User: The site I'm looking at, on a restriction endonuclease from Actinomycetes, is mostly helical and mixes greasy side chains with charges of both signs. How can a nanobody cover the greasy part while accommodating the polar groups around it?

Target: MAQVDPSVRPASLRDVECLWLTAMTESADCVYFSLAGYAEEARARADQLRVPLFVLDLTGTPQPVNAMADALDAGDA

Starting nanobody: QVQLVESGGGSVQAGGSLRLSCAASGRTSSIIMMAWFRQAPGKERENVAVIVWSDGYAYYAESVKGRFTISRDNAKNTVYLQMNSLKPEDTAVYYCAALDPDRGDSYNPRDLFYWGQGTQVTVSS

This is the structural model for those sequences.
């Protein structure tokens, strides 16, 4: 399950938790894509929940911002 | 390294109430969430409710919102599920779960859960 968040504010703790819970309920893997990035506590929670986080750069290309996203980008996940 | 013991299950008629308890013991300091799951015969295990340990924020499955309440007692390392207005569809084995990000190095979050043995809830019409 992919969440593409077009918001101009950083993704919050609850945003990450909600995506994770939705994916867990549907027995799906999940990925978060954000335009504005992530609050510090949201990044920490995503690492705990094993949620890959990406930020879209100025060209619209996803850039990994945590270890889970790095692993997914490399095809290890 | 974490043990979870459920109690409070049983049989009740539709419209009744039950309160489940789950006591956590062992190395509990890194648990970040506790949850209740349930599994009915022939169905997959499904999440019922989650409580975030640090602040008590709760999430609920749509099928139980307004009827079930998850709560915690930090002093006892115990989580509760108050189940009101029970329906026959709520019949299942209820499992307590604890999420510990330090349980292992797996990239799969499902490997980070500790599970209780389950307690049967039966709701008759």
């Amino acid at each position: 399950m992919a969440q593409v968040d077009p918001s101009v504010r950083p993704a919050s703790l609850r945003d990450v938790e909600c995506l994770w819970l939705t994916a867990m309920t549907e027995s799906a893997d999940c990925v978060y894509f954000s335009l504005a990035g992530y609050a510090e506590e949201a990044r920490a929670r995503a690492d705990q929940l094993r949620v890959p986080l990406f930020v879209l750069d100025l060209t619209g290309t996803p850039q990994p911002v945590n270890a889970m996203a790095d692993a997914l980008d490399a095809g290890d996940a | 390294q974490v043990q979870l013991v459920e109690s409070g299950g049983g049989s009740v008629q539709a419209g009744g109430s039950l309160r489940l308890s789950c006591a956590a013991s062992g190395r509990t300091s890194s648990i970040i969430m506790m949850a209740w799951f349930r599994q009915a015969p022939g169905k997959e295990r499904e999440n019922v409710a989650v409580i975030v340990w640090s602040d008590g924020y709760a999430y609920y499955a749509e099928s139980v919102k307004g009827r079930f309440t998850i709560s915690r007692d930090n002093a006892k390392n115990t989580v509760y599920l108050q189940m009101n207005s029970l329906k026959p569809e709520d019949t299942a084995v209820y499992y307590c779960a604890a999420l510990d990000p330090d349980r292992g190095d797996s990239y799969n979050p499902r490997d980070l859960f500790y599970w209780g043995q389950g307690t049967q809830v039966t709701v008759s019409s």

Expert: The starting binder meets the target's hydrophobic W20, L21, M24 and L49, with R14 and E17 near its CDR2 loop and Q48 and R50 near CDR3. Numbering runs sequentially along each chain, without an antibody scheme. All structures and binding effects here are a model's plausible estimates, not measurements. Each variant is compared with the parent, the best design so far.

User: How do Y59W in CDR2 and P101T in CDR3 together change affinity?

Expert: They are predicted to lower it sharply. In the parent, binder Y59 hydrogen-bonds to target E17 and touches C18 and L21, while P101 rests against target Q48 and makes a backbone hydrogen bond to R50. The variant has no reliable pose, so neither swap can be singled out. Both are dropped.

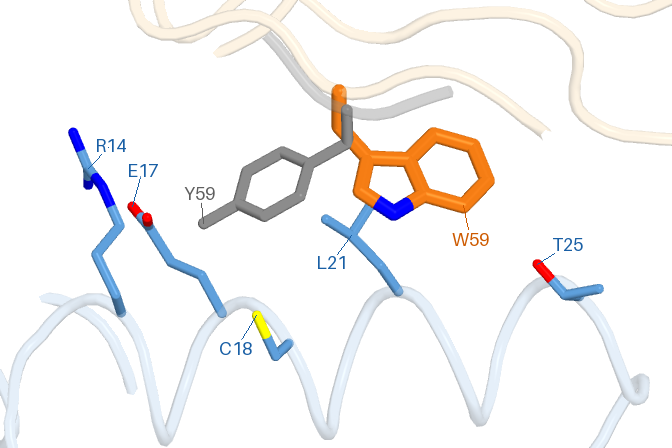
Y59W near target R14, E17, C18, L21 and T25, with the old side chain gray, the new one orange and target residues blue. In every panel, a dashed line is a polar contact in that particular model; only those that persist from model to model count as bonds in the text.

User: After L99Y in CDR3, does binding go down?

Expert: No, it is predicted to go up. Leucine touches target W20 and L49. Tyrosine keeps both, reaches Q48 and hydrogen-bonds to its backbone. A ring tipped with a hydroxyl seems to suit this greasy spot with a polar edge. L99Y enters the parent.

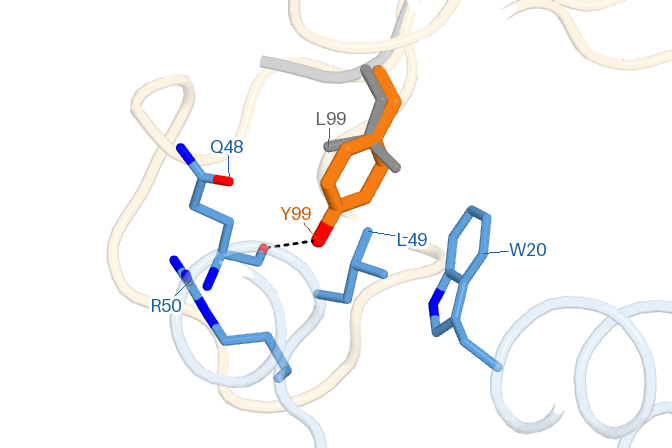
L99Y with target W20, Q48, L49 and R50.

User: What's the effect of D55Q in CDR2?

Expert: Negative, in the prediction. Aspartate forms a salt bridge with target R14, whereas neutral glutamine finds no lasting partner. Binder Y59 also loses target E17, so the charge pair may help position the whole loop. D55 stays.

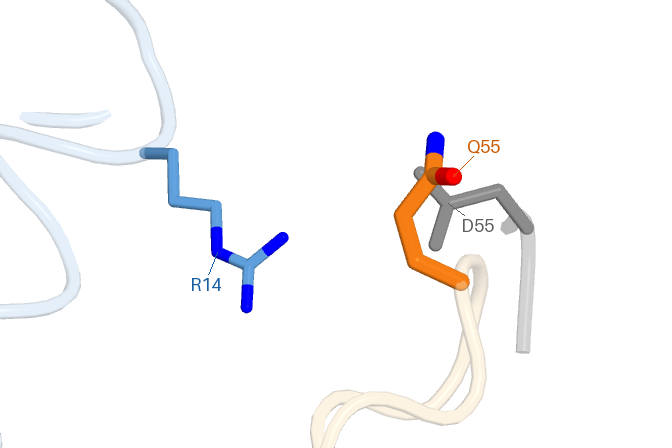
D55Q with target R14.

User: Does G104S in CDR3 make this a weaker binder?

Expert: No, predicted binding is essentially unchanged. Either residue hydrogen-bonds to target R50 through the backbone, which may explain why a small added side chain matters little. The parent keeps glycine.

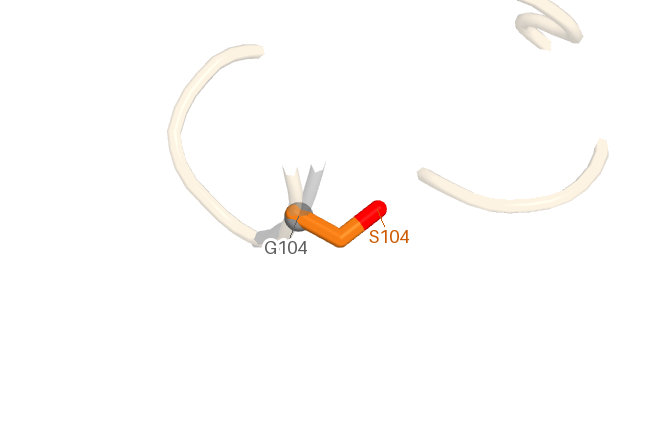
G104S, with no target residue close enough to be drawn.

User: If we introduce D102N in CDR3, should we expect an improvement?

Expert: No, expect no meaningful change. Neither residue makes steady contact with the target, so removing the charge disturbs no evident interaction. The swap is not kept.

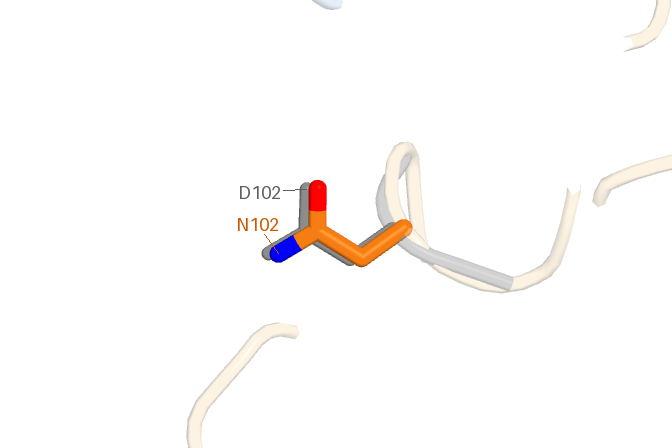
D102N, with no target residue near enough to show.

User: Would you expect Y57E in CDR2 to loosen the binder's hold?

Expert: Yes, the modelled hold loosens. Tyrosine lies against target R14, and glutamate forms a salt bridge with it instead, while binder Y59 loses target E17. With D55 already paired to R14, another acid may not repay the loss of the ring. Y57 stays.

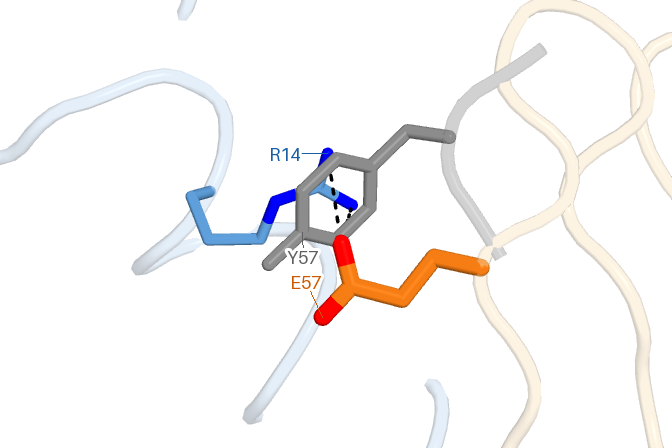
Y57E with target R14.

User: How does I32H in CDR1 change affinity?

Expert: It probably leaves it about the same. Histidine touches target Q48 as isoleucine does. Binder Y99 and P101 lose Q48, including the tyrosine's hydrogen bond, but F37 and N47 gain target M24, and V50 gains W20. These shifts may cancel, and the parent stands.

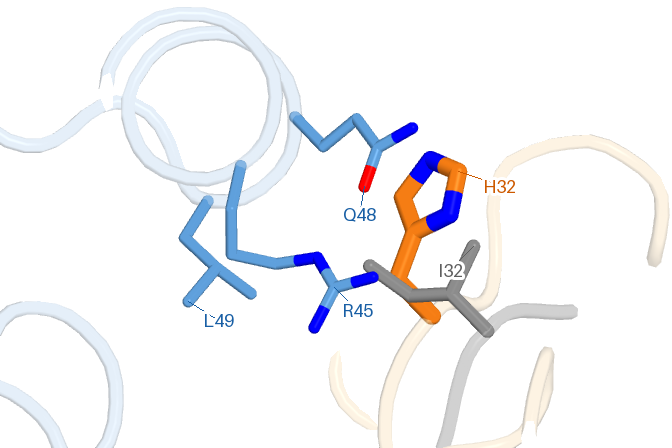
I32H with target R45, Q48 and L49.

User: Does binding drop after Y59P?

Expert: Yes, it is predicted to drop. Proline keeps target L21 but gives up C18 and the hydrogen bond to E17, and binder M33 loses E17 too. Proline also lacks a backbone NH and may strain this stretch of the binder, so the lost contacts need not be the cause. It is dropped.

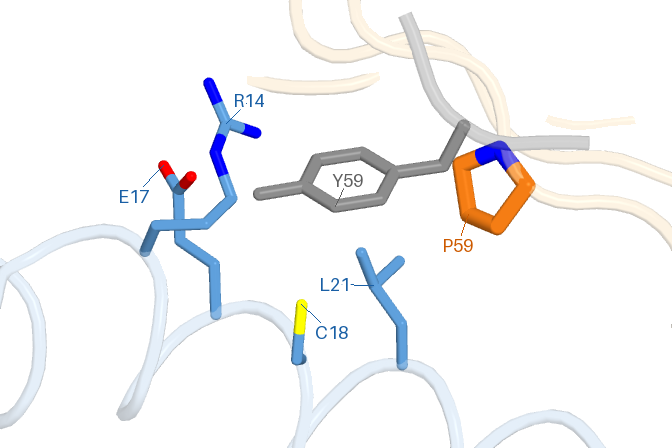
Y59P with target R14, E17, C18 and L21.

User: What's the effect of P101A with L112P, both in CDR3?

Expert: The computed effect is negative. Alanine still touches target Q48, but the backbone hydrogen bonds to R50 from binder positions 101, 104 and 106 all disappear. P112 also loses leucine's contact with R50. Removing one proline and adding another plausibly reshapes the loop, though the blame can't be divided. Neither is kept.

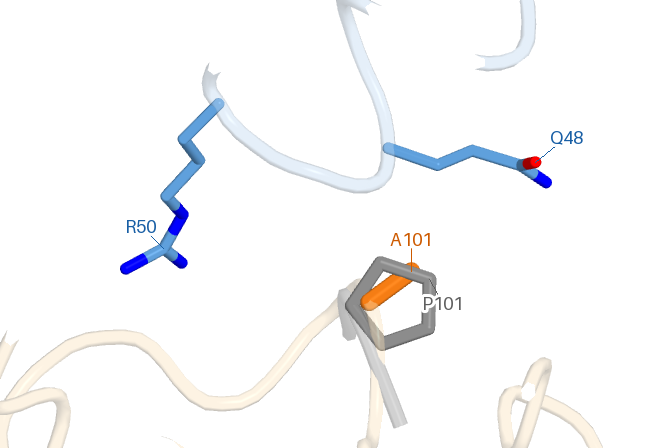
P101A with target Q48 and R50.

User: Do M33F in CDR1 and Y99F make it a weaker binder?

Expert: Yes, weaker by prediction. F33 touches target E17, W20 and L49, just as methionine does. F99 keeps W20 and L49 but loses Q48, having no hydroxyl to offer its backbone. That is the visible loss, although the stiffer, bulkier residue at 33 could also contribute. The parent keeps M33 and Y99.

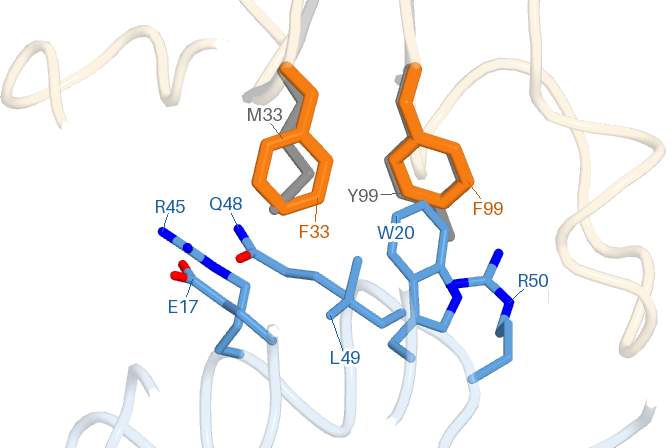
M33F and Y99F with target E17, W20, R45, Q48, L49 and R50.

User: Should we expect S106K in CDR3 to improve the binder?

Expert: No, expect a decline. The backbone hydrogen bond to target R50 survives, while the neighboring binder Y107 slips off target A71. A long, positive side chain may unsettle a loop wrapped around an arginine, but the contacts explain little. S106 stays.

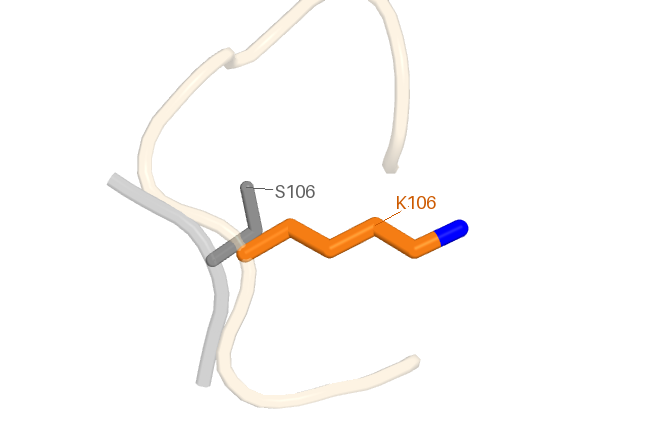
S106K, with no target residue close enough to be drawn.

User: Would L112R with F113I in CDR3 loosen the hold?

Expert: No, the predicted hold is about the same. R112 still touches target R50, now bringing like charges together, and I113 keeps M24 but loses phenylalanine's contact with W20. Binder Y99 and P101 also leave target Q48. New contacts from binder I32, F37 and V50 to target L49, M24 and W20, respectively, may compensate. The pair is not adopted.

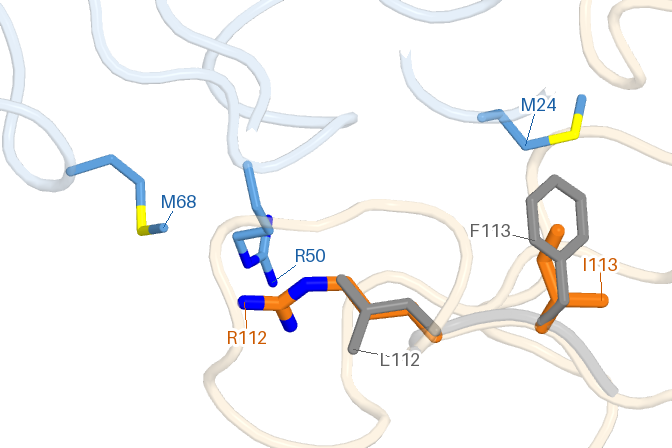
F113I and L112R with target M24, R50 and M68, the old binder laid onto the new pose.

User: What does Y99E do to affinity?

Expert: It probably lowers it. Glutamate touches only target W20, giving up L49, Q48 and the backbone hydrogen bond. It covers less than the ring does, and a charge is likely costly to bury in such greasy surroundings. Y99 stays.

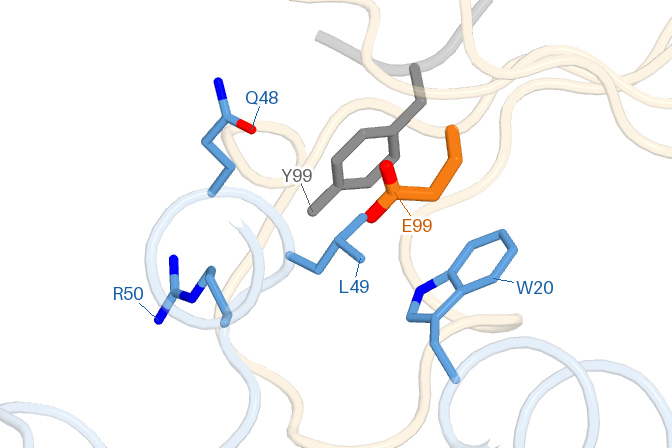
Y99E with target W20, Q48, L49 and R50.

User: After Y99I with R110N in CDR3, does binding go down?

Expert: Yes, it goes down in the model. Isoleucine is hydrophobic, yet it too reaches only target W20. In this parent, R110 lies against target M24 and forms a salt bridge with D29, whereas asparagine only grazes M24. Either loss could matter, and both swaps are dropped.

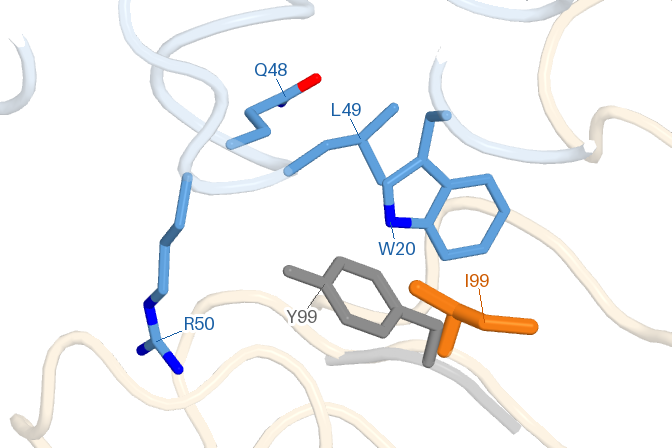
Y99I with target W20, Q48, L49 and R50.

User: What's the effect of G104S with P109F in CDR3?

Expert: Positive, as computed. S104 keeps the backbone hydrogen bond to target R50. P109 touches only R50, while phenylalanine also reaches W20 and M24, and the binder's framework residues F37 and N47 join it on M24. Since G104S alone is neutral, the gain likely comes from the ring covering more of the hydrophobic patch. Both swaps enter the parent.

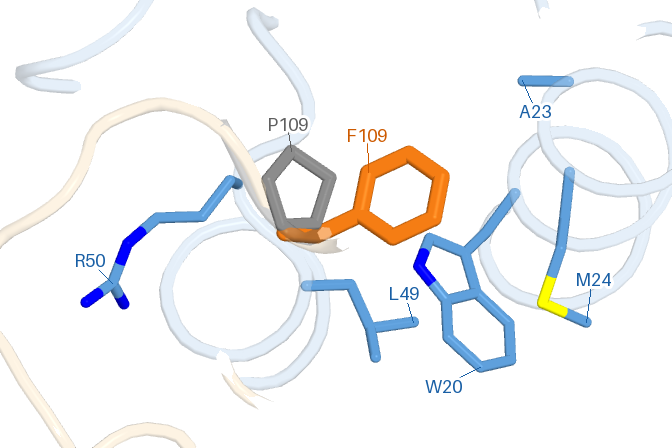
P109F with target W20, A23, M24, L49 and R50.

User: Does Y59T make this a weaker binder?

Expert: No, predicted binding stays about level. Threonine keeps target L21 and gives up E17, hydrogen bond included. That bond therefore looks dispensable in this parent, and proline's earlier decline may owe more to its backbone. The swap is not kept.

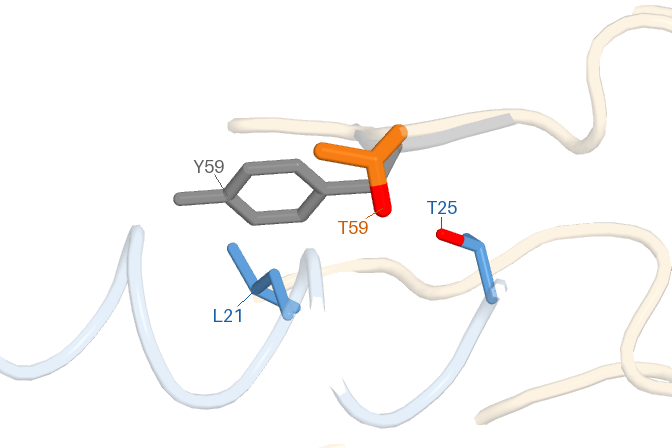
Y59T with target L21 and T25, the old binder laid onto the new pose.

User: If we introduce M33L and L112Y, should the binder improve?

Expert: No, expect a steep decline. Methionine spans target E17, W20 and L49, but branched leucine reaches only W20. Y112 touches R50 as leucine does. Binder Y99 and P101 leave target Q48, and Y99 hydrogen-bonds instead to W20 and the L49 backbone. Losing methionine's reach is a plausible cause, but neither swap is tested alone. Both are dropped.

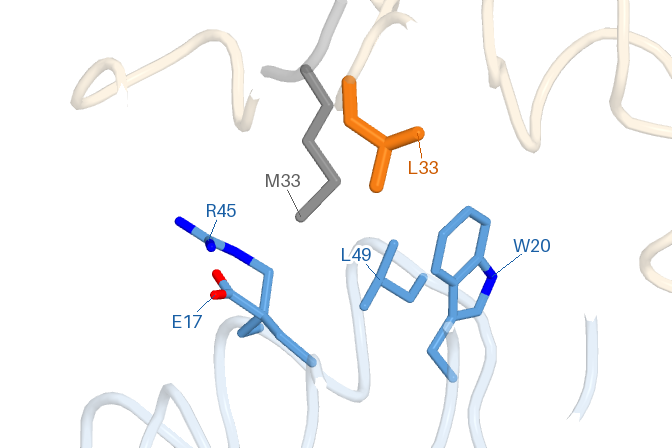
M33L with target E17, W20, R45 and L49.

User: Would you expect R110Y to loosen the hold?

Expert: Yes, the predicted hold is much looser. In this parent, arginine forms a salt bridge with target D29 and hydrogen-bonds to the backbone of A23 and A28. Tyrosine trades these for contact with M24 and a hydrogen bond to its backbone. This acidic, carbonyl-lined edge appears to need a positive hydrogen-bond donor more than another ring. R110 stays.

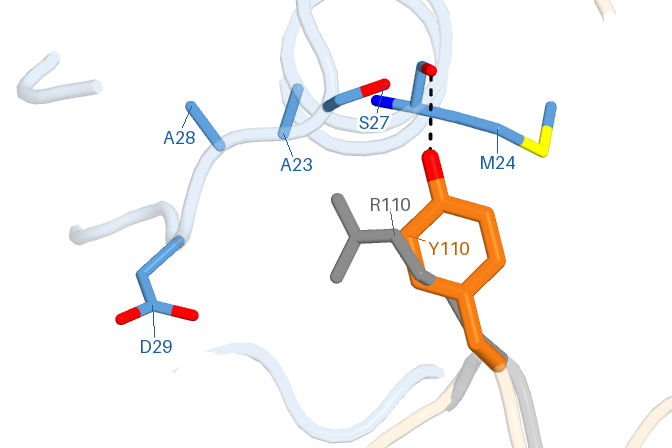
R110Y with target A23, M24, S27, A28 and D29.

User: How does Y59K change affinity?

Expert: It probably raises it. Lysine gives up target E17, keeps L21 and reaches T22. Binder M33 gains target L21, V50 gains M24, and I32 gains L49. No salt bridge to E17 appears, so the benefit may come from the slender chain lying along the helix and letting its neighbors settle closer. Y59K is kept.

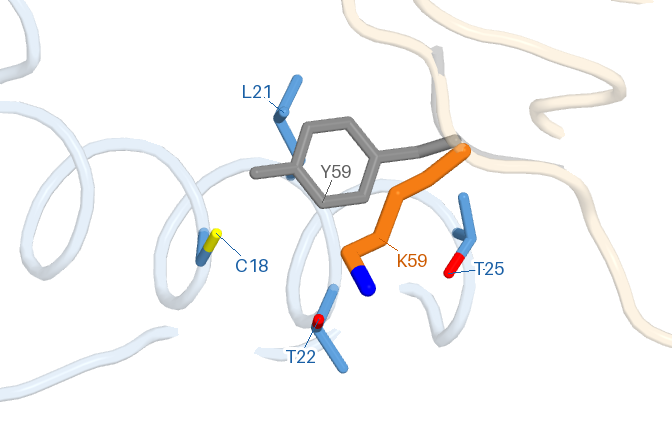
Y59K with target C18, L21, T22 and T25, the old binder laid onto the new pose.

User: Which design comes out best overall?

Expert: The one carrying Y59K, L99Y, G104S and P109F. It is predicted to bind far better than the start, with a confidently modelled interface.

Final sequence: QVQLVESGGGSVQAGGSLRLSCAASGRTSSIIMMAWFRQAPGKERENVAVIVWSDGYAKYAESVKGRFTISRDNAKNTVYLQMNSLKPEDTAVYYCAAYDPDRSDSYNFRDLFYWGQGTQVTVSS

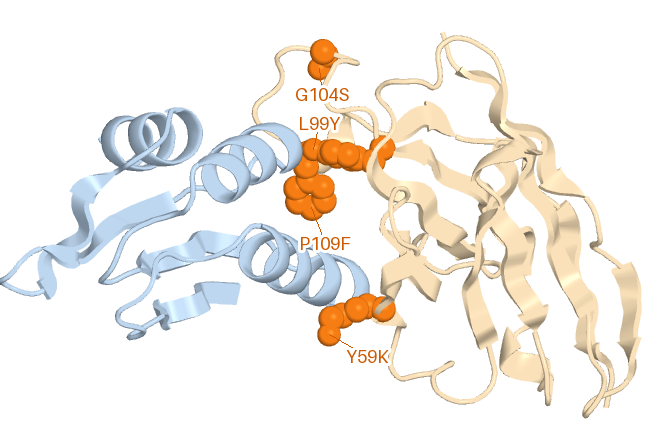
The final complex, with the target pale blue, the binder pale orange and side chains that differ from the start as orange spheres.

User: So what does this target want from a binder?

Expert: The predictions favor broad hydrophobic cover over target W20, L21, M24 and L49. That means tyrosine at binder position 99, where it can also bond to the Q48 backbone, phenylalanine at 109, and probably flexible methionine at 33. Position 59 does best with lysine along L21 and T22, and needs no hydrogen bond to E17.

At the edges, they favor binder D55 paired with target R14, the Y57 ring beside it, and binder R110 paired with target D29. CDR3 should keep the shape that lets the backbone at 101, 104 and 106 hydrogen-bond to target R50. The swaps at 32, 102 and 104 make little predicted difference.

The predictions argue against removing either salt bridge, placing an acid at 57 or 99, and putting proline at 59 or lysine at 106. Changes at 33 and 101 also call for caution, although they fare poorly only in pairs and their own cost is unknown.